Interviewer: The target is a PqqD family protein from Mediterraneibacter: MTKGKGREIIWLLAEKFRTNPEFIYREIAGEFVLIPSGETARQFNGLASLNKTGVFLWKLLEQERTLKELSIAFAEEYELTEEQSLEDVTAFLELALTRKLIIRS

The starting binder is a nanobody, numbered sequentially along its chain: QVQLVESGGGLVQAGGSLRLSCAASGRTLSTNNMGWFRQAPGKEREFVAAIFGFFNDTYYADSVKGRFTISRDNAKNTVYLQMNSLKPEDTAVYYCAAASSSRTLTRPELYDYWGQGTQVTVSS

Predicted starting complex, target first:
């Protein structure tokens, strides 16, 4: 069974998230990239490239946000149902946390 | 709610090239992990290439790295697999798949939506 639908959402409502300051957002030749800096840059040679929907969520997370706040903003921007938005934002947070692009705060 | 249709398969000589397309309808591809898998007769479906949702980062199976390129055109809601330097062992039915989950990109059981498949045959 896939998590992230009822019970997992409740767990995330109290948690706050923000961008990891070790990554710098830049727009290079029409690409939206996250560039590791500091110790992270010495360990990795890769970049994370965001599409437009990823950029939208990344920029919201430059300030501390809850899953609920992100989901509401994302639904409004992309004209999604609340359920569709929550699913998409949850997937973003899980992926970004796994890649350490964002942090819990 | 996402429908996927592959195209571009066919017969090609070893060393040749082929580009597969996967047209998506329903939700936008920009929020889904998209993957290509393949299945040869009598074998299990295996991972070929993937691109993350929300990101443009890509990942490849070792057997195709350097020869295949996955890409995504969000304006056309289409994912591509450019296959170069094709070998007879690349012969398979190729499937496009989509997942909204952030889980592993290489496990077919974690993909929610699948296309019908397109046959690629590489002759020696």
């Amino acid at each position: 069974m896939t998590k992230g639908k009822g019970r997992e959402i409740i767990w995330l409502l109290a948690e706050k998230f923000r961008t990891n300051p070790e990554f710098i957002y830049r727009e290079i030749a029409g690409e939206f990239v996250l560039i590791p800096s500091g110790e992270t840059a010495r360990q990795f040679n890769g970049l994370a490239s965001l599409n437009k929907t990823g950029v939208f969520l990344w920029k919201l997370l430059e300030q501390e946000r809850t899953l609920k706040e992100l989901s509401i903003a994302f639904a409004e921007e992309y004209e999604l149902t609340e359920e569709q938005s929550l699913e998409d934002v949850t997937a973003f947070l899980e992926l970004a946390l796994t890649r350490k692009l964002i942090i819990r705060s | 709610q996402v429908q996927l249709v592959e195209s571009g398969g066919g017969l090609v000589q070893a060393g040749g090239s082929l580009r597969l397309s996967c047209a998506a309808s329903g939700r936008t591809l920009s929020t889904n992990n998209m993957g290509w898998f393949r299945q040869a007769p009598g074998k299990e479906r295996e991972f070929v290439a993937a691109i993350f949702g929300f990101f443009n980062d890509t990942y490849y199976a070792d057997s195709v790295k350097g020869r295949f390129t996955i890409s995504r055109d969000n304006a056309k809601n289409t994912v591509y697999l450019q296959m170069n330097s094709l070998k007879p062992e690349d012969t398979a039915v190729y499937y496009c798949a989509a997942a909204s989950s952030s889980r592993t990109l290489t496990r077919p059981e974690l993909y929610d939506y699948w296309g019908q498949g397109t046959q690629v045959t590489v002759s020696s």

What is the site like?

Designer: It spans target helices, strands and loops, mixing hydrophobic residues such as Leu50, Phe92 and Leu95 with polar Asn51 and Thr53 and charged Glu87, Asp88 and Arg99. All structures and binding effects here are computed, not measured. Each variant is compared with the parent, the best design so far, which stays until a variant beats it. The starting binder has no reliable pose.

Interviewer: What happens to binding if we go with F54Y and F55Q in CDR2?

Designer: Predicted binding gets weaker. One binder phenylalanine gains a hydroxyl and the other becomes a polar amide. Losing hydrophobic surface may hurt, but neither design docks convincingly, and the swaps can't be judged separately.

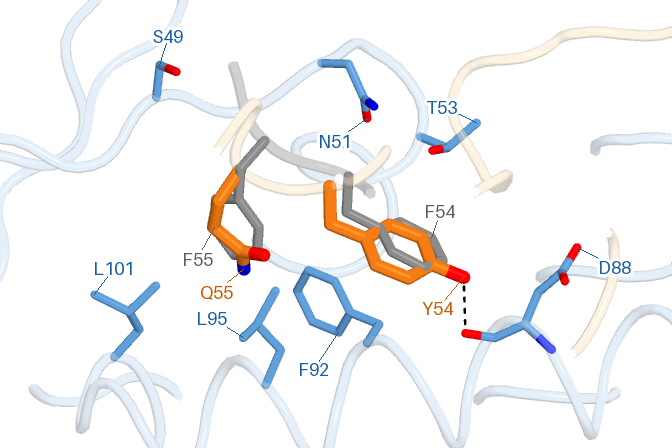
F54Y and F55Q near target Asn51, Phe92 and Leu95, with old side chains gray, new ones orange and target residues blue. In every panel, a dashed line is a polar contact in that particular model; the text follows the consensus of the predictions, so the two can differ.

Interviewer: Does N56L, also in CDR2, make this a weaker binder?

Designer: Yes, weaker in the prediction. Leucine is about asparagine's size but has no side-chain hydrogen bonds to offer. That may matter, though the pose remains uncertain.

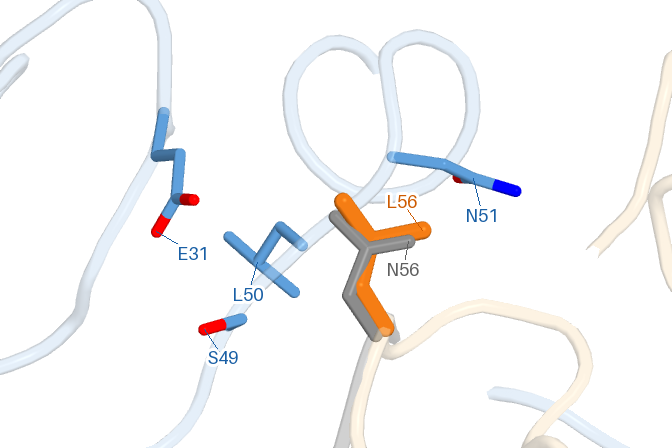
N56L with target Glu31, Ser49, Leu50 and Asn51.

Interviewer: Evaluate the effect of S30Q and T31H, in CDR1, on affinity.

Designer: There is no discernible effect on computed affinity. Two small polar residues become larger ones, the binder still finds no settled placement, and the parent stays.

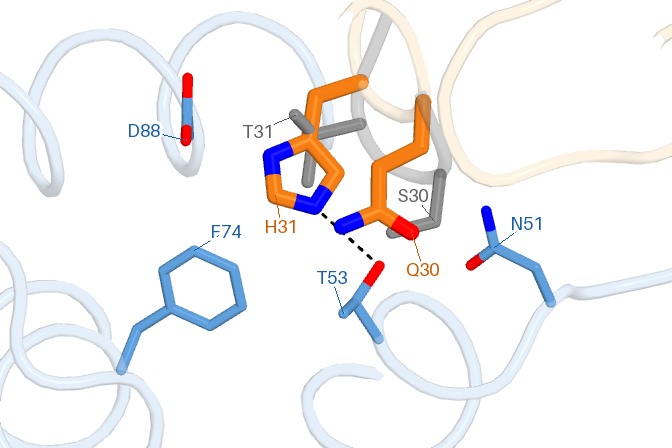
S30Q and T31H with target Asn51, Thr53, Phe74 and Asp88.

Interviewer: What happens with F54L in CDR2 and R103L in CDR3?

Designer: Binding is predicted to weaken. The binder gives up an aromatic ring and a positive charge together. Either could be responsible, and there is no dependable pose to consult.

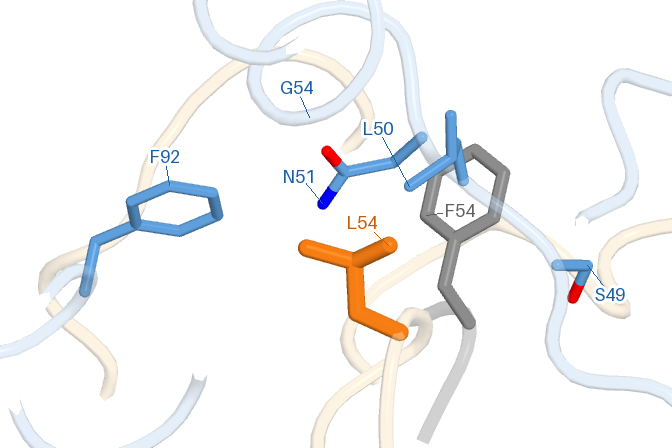
F54L with target Leu50, Asn51 and Phe92, the old binder overlaid on the new pose.

Interviewer: Does F54I alone weaken binding?

Designer: Yes, according to the model. Isoleucine is still hydrophobic, so this binder position may need phenylalanine's size or flat shape. With both poses uncertain, that is only an inference.

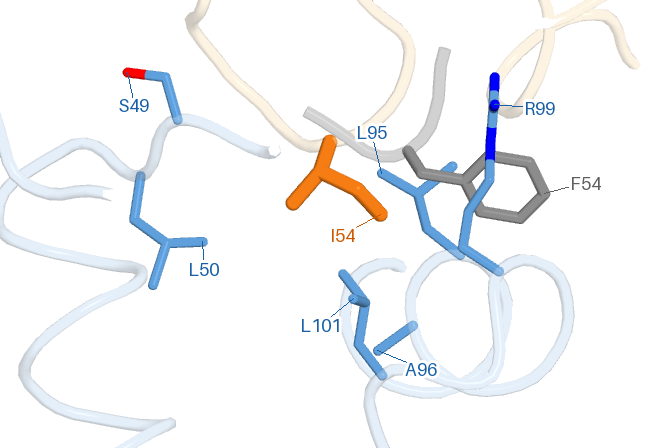
F54I with target Leu50, Leu95 and Leu101, the old binder overlaid on the new pose.

Interviewer: How does N56F affect affinity?

Designer: Predicted affinity decreases, again without a trustworthy pose. Both hydrophobic replacements for binder Asn56 lose ground, which suggests its polar amide is useful.

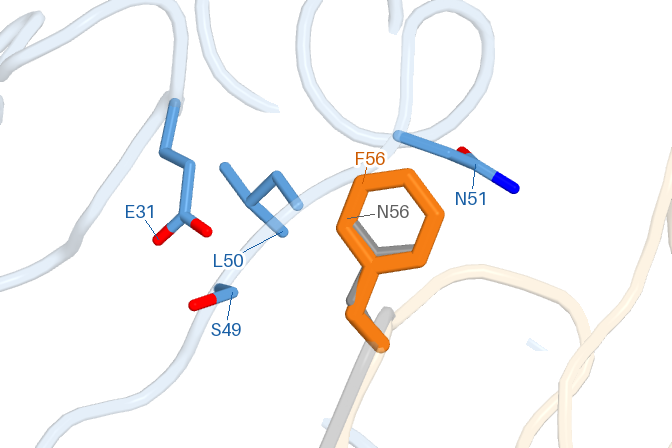
N56F with target Glu31, Ser49, Leu50 and Asn51.

Interviewer: What happens if we go with L29D in CDR1?

Designer: Predicted binding improves greatly, and this becomes the parent. The binder now has a well-defined pose, with Asp29 resting against target Tyr78. That contact hardly explains so large a gain. Perhaps the short, charged side chain favors a loop shape that lets the rest of the binder dock.

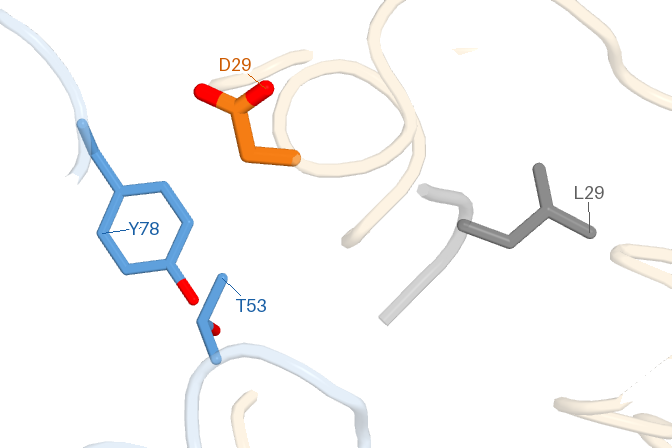
L29D with target Thr53 and Tyr78, the old binder overlaid on the new pose.

Interviewer: Does F55I, back in CDR2, make it a weaker binder?

Designer: Yes, much weaker by prediction. In the parent, Phe55 nestles among target Leu50, Phe92, Leu95, Ala96 and Leu101. With isoleucine the pose becomes unreliable. A smaller, branched side chain probably can't fill that hydrophobic pocket as the ring does.

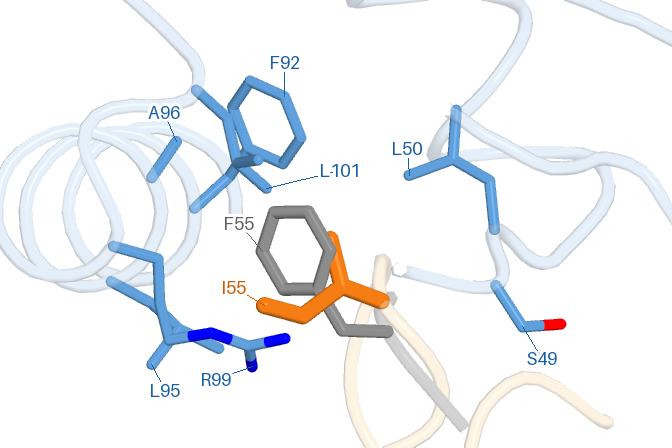
F55I with target Leu50, Phe92, Leu95, Ala96 and Leu101.

Interviewer: Evaluate G53S with D57N, both in CDR2.

Designer: Computed affinity drops sharply. The parent's Gly53 backbone hydrogen-bonds to target Asn51, and its Asp57 forms a salt bridge with target Arg99. The variant has no clear pose. Serine may crowd or strain the loop, and asparagine lacks the charge for the bridge, so either could be the cause.

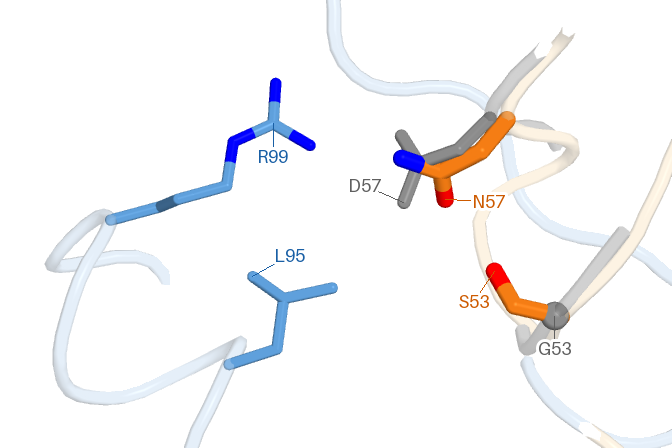
G53S and D57N with target Leu95 and Arg99.

Interviewer: What happens to binding with N32Y in CDR1?

Designer: It is expected to weaken. Binder Asn32 grazes target Asn51 and Thr53, whereas tyrosine keeps no consistent contact. A small amide seems to suit that polar spot better than a bulky ring.

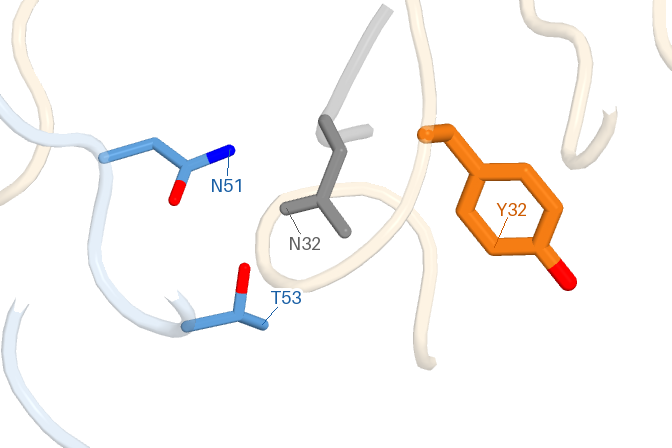
N32Y with target Asn51 and Thr53.

Interviewer: Do F55Y and D57N together weaken binding?

Designer: Yes, the predicted loss is large, and the pose is no longer dependable. Tyrosine would bring a hydroxyl into the hydrophobic pocket that holds binder Phe55, while asparagine gives up the salt bridge to target Arg99. Both variants containing D57N fare badly, but neither isolates it.

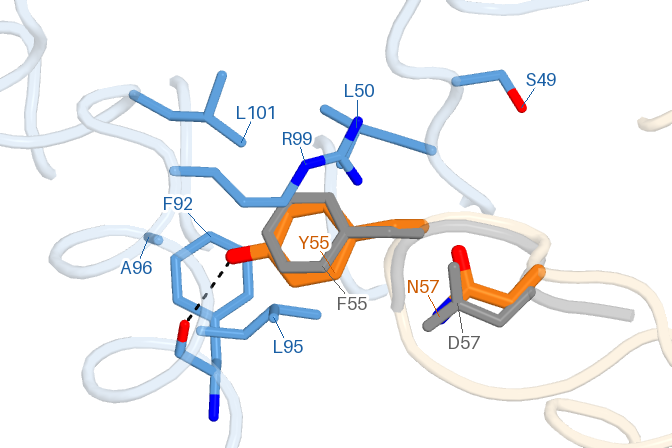
F55Y and D57N with target Leu50, Phe92, Leu95 and Arg99.

Interviewer: What is the effect of F55W on affinity?

Designer: Modelled affinity falls steeply. Tryptophan touches the same target residues as phenylalanine and also reaches target Leu34, so the contacts don't explain the loss. The larger ring may fit with strain; touching more of the target doesn't guarantee a better design.

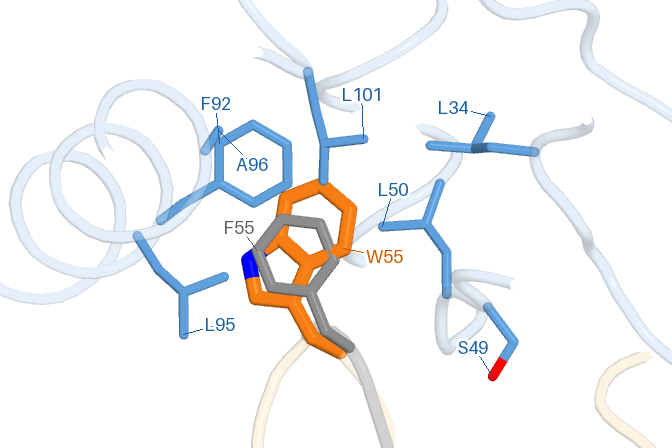
F55W with target Leu34, Leu50, Phe92, Leu95 and Leu101.

Interviewer: What happens if we go with S102V in CDR3?

Designer: Predicted binding improves, and the swap joins L29D in the parent. Serine has no lasting contact, while valine brushes target Asp88 and Ala91. Binder Thr28 also settles against target Lys52. Valine's methyl groups may add a little packing against the helix, or steady the loop.

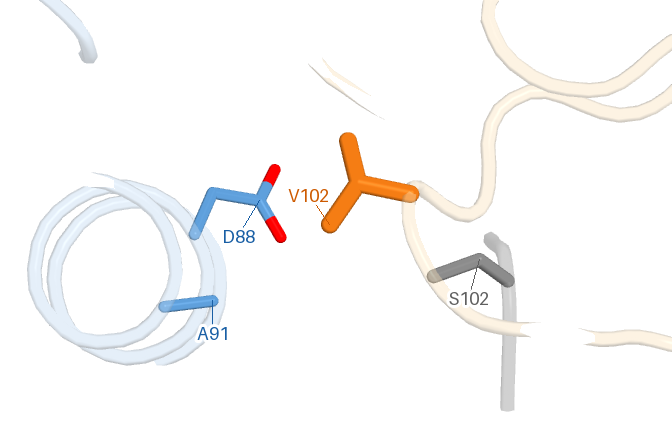
S102V with target Asp88 and Ala91, the old binder overlaid on the new pose.

Interviewer: Does R27G with D29V, in CDR1, make it a weaker binder?

Designer: Yes, far weaker in the model. The parent's Arg27 hydrogen-bonds to the backbone of target Tyr78, and its Asp29 leans on that residue. Neither replacement holds a contact, and the pose shifts. Binder Ser30, Thr31 and Phe52 pick up target Asn51, Asp88 and Leu95, respectively. But binder Thr28 leaves target Lys52, and binder Asn32 loses the hydrogen bonds it makes in this parent to target Asn51 and Thr53. Either swap could be unsettling the loop.

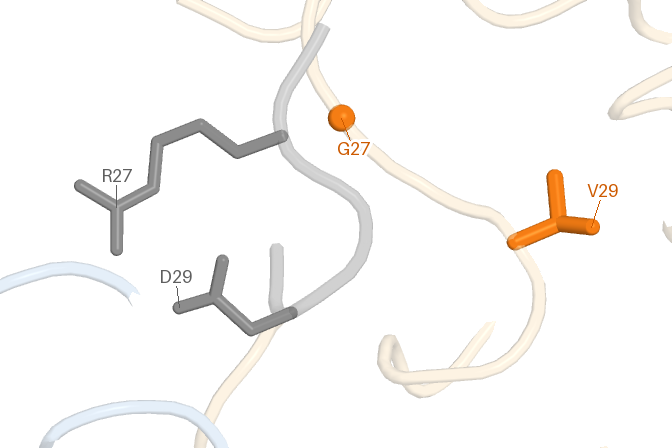
R27G and D29V, the old binder overlaid on the new pose, with no target residue close enough to draw.

Interviewer: Evaluate N32K together with F55W.

Designer: Predicted affinity decreases greatly, and no reliable pose remains. A long, charged lysine replaces the amide that bonds to target Asn51 and Thr53, and tryptophan replaces the pocket's phenylalanine. F55W alone is already costly in the earlier parent, so this says little about lysine.

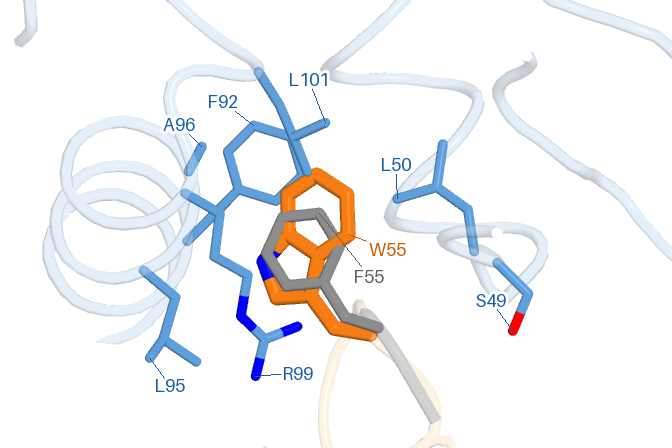
F55W with target Leu50, Phe92, Leu95 and Leu101.

Interviewer: What happens with L110Y in CDR3?

Designer: Nothing really; predicted binding is roughly unchanged, and the parent stays. Neither side chain makes sustained contact with the target, which probably explains the indifference.

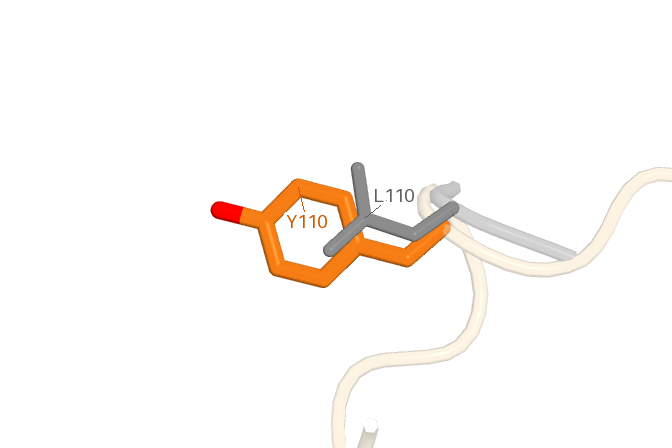
L110Y, with no target residue close enough to draw.

Interviewer: Do S30G and T31I, in CDR1, weaken binding?

Designer: No, they are predicted to strengthen it, and both enter the parent. The old residues have no stable contacts. Now Gly30 lightly touches target Tyr78, Ile31 grazes target Asn51, and binder Phe55 also packs against target Arg99. Meanwhile, binder Arg27 and Asp29 lose their contacts with target Tyr78, and binder Thr28 leaves target Lys52, so those contacts appear dispensable. Flexible glycine and branched isoleucine may reseat the loop, but neither can take the credit alone.

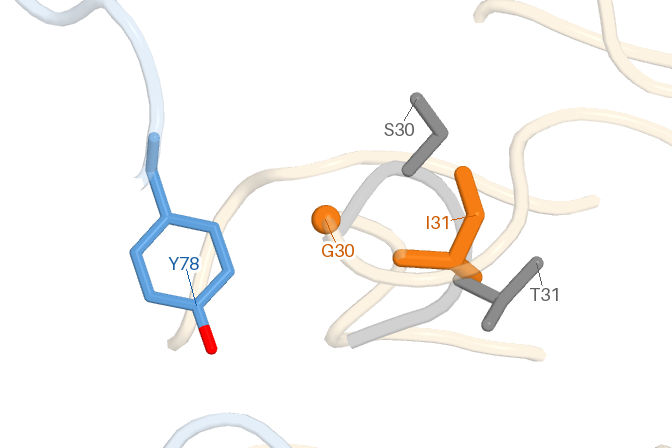
S30G and T31I with target Tyr78, the old binder overlaid on the new pose.

Interviewer: How do N32Y in CDR1 and N56H in CDR2 affect affinity?

Designer: Computed affinity falls a long way, and the pose becomes uncertain. The parent's Asn32 hydrogen-bonds to target Asn51 and Thr53. Its Asn56 hydrogen-bonds to target Ser49 and the Leu50 backbone, and lies against target Asn51. Rings probably can't reproduce that compact polar network. Tyrosine hurts on its own in an earlier parent, so histidine's share is unknown.

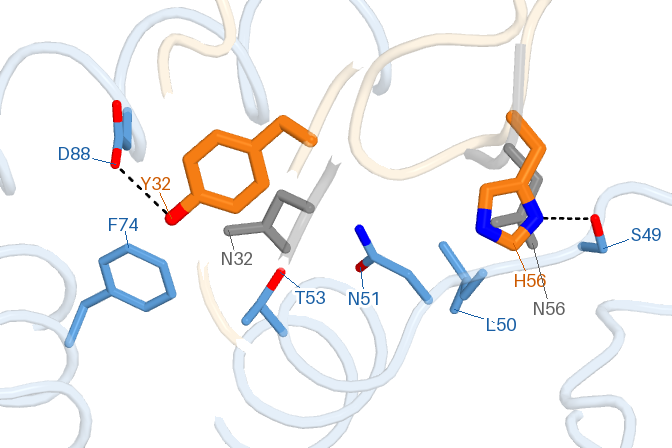
N32Y and N56H with target Ser49, Leu50, Asn51 and Thr53.

Interviewer: What happens if we go with D29R in CDR1 and V102S in CDR3?

Designer: Predicted binding gets much weaker. In this parent, Asp29 makes a backbone hydrogen bond to target Thr53, and Val102 packs against target Asp88. Arginine instead lies on target Tyr78 and forms a salt bridge with target Glu79, while serine loses touch with the target. The new bridge doesn't rescue the variant, though undoing the helpful valine swap obscures arginine's own effect.

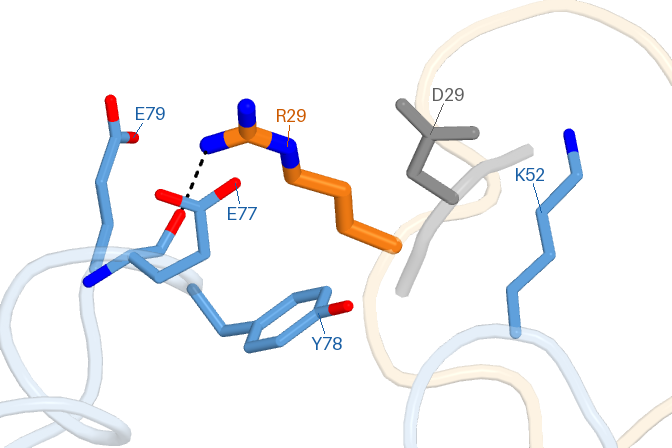
D29R with target Lys52, Glu77, Tyr78 and Glu79.

Interviewer: Which design comes out best overall?

Designer: The one carrying L29D, S30G, T31I and S102V, which has a confidently modelled interface and far better predicted binding than the start: QVQLVESGGGLVQAGGSLRLSCAASGRTDGINNMGWFRQAPGKEREFVAAIFGFFNDTYYADSVKGRFTISRDNAKNTVYLQMNSLKPEDTAVYYCAAASSVRTLTRPELYDYWGQGTQVTVSS

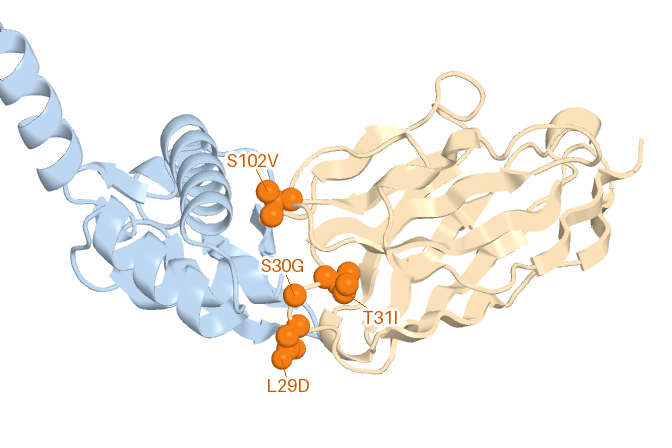
The final complex, with the target pale blue, the binder pale orange and side chains that differ from the start as orange spheres.

Interviewer: So what does this target want from a binder?

Designer: The predictions favor a pair of phenylalanines in CDR2. Binder Phe54 packs against target Thr53, Gly54, Leu57, Phe74, Asp88 and Phe92, and shares a backbone hydrogen bond with target Asn51. Binder Phe55 fills the pocket around target Leu50, Phe92, Leu95, Ala96 and Leu101.

Around them, the model favors small residues that hydrogen-bond: binder Asn32, Gly53 and Asn56, engaging the target from Ser49 to Thr53. Binder Asp57 pairs with target Arg99, and binder Arg103 with target Glu87, though neither charge is tested alone. In the framework, binder Asn74 meets target Phe32 and the backbone of target Gly30, and no variant probes it.

The predicted gains come from the edges: aspartate at binder position 29, glycine and isoleucine together at 30 and 31, and valine at 102. The predictions argue against isoleucine at binder position 54 or 55, tryptophan at 55, tyrosine at 32 and hydrophobic side chains at 56. They favor keeping the CDR2 core intact and adjusting the loops beside it.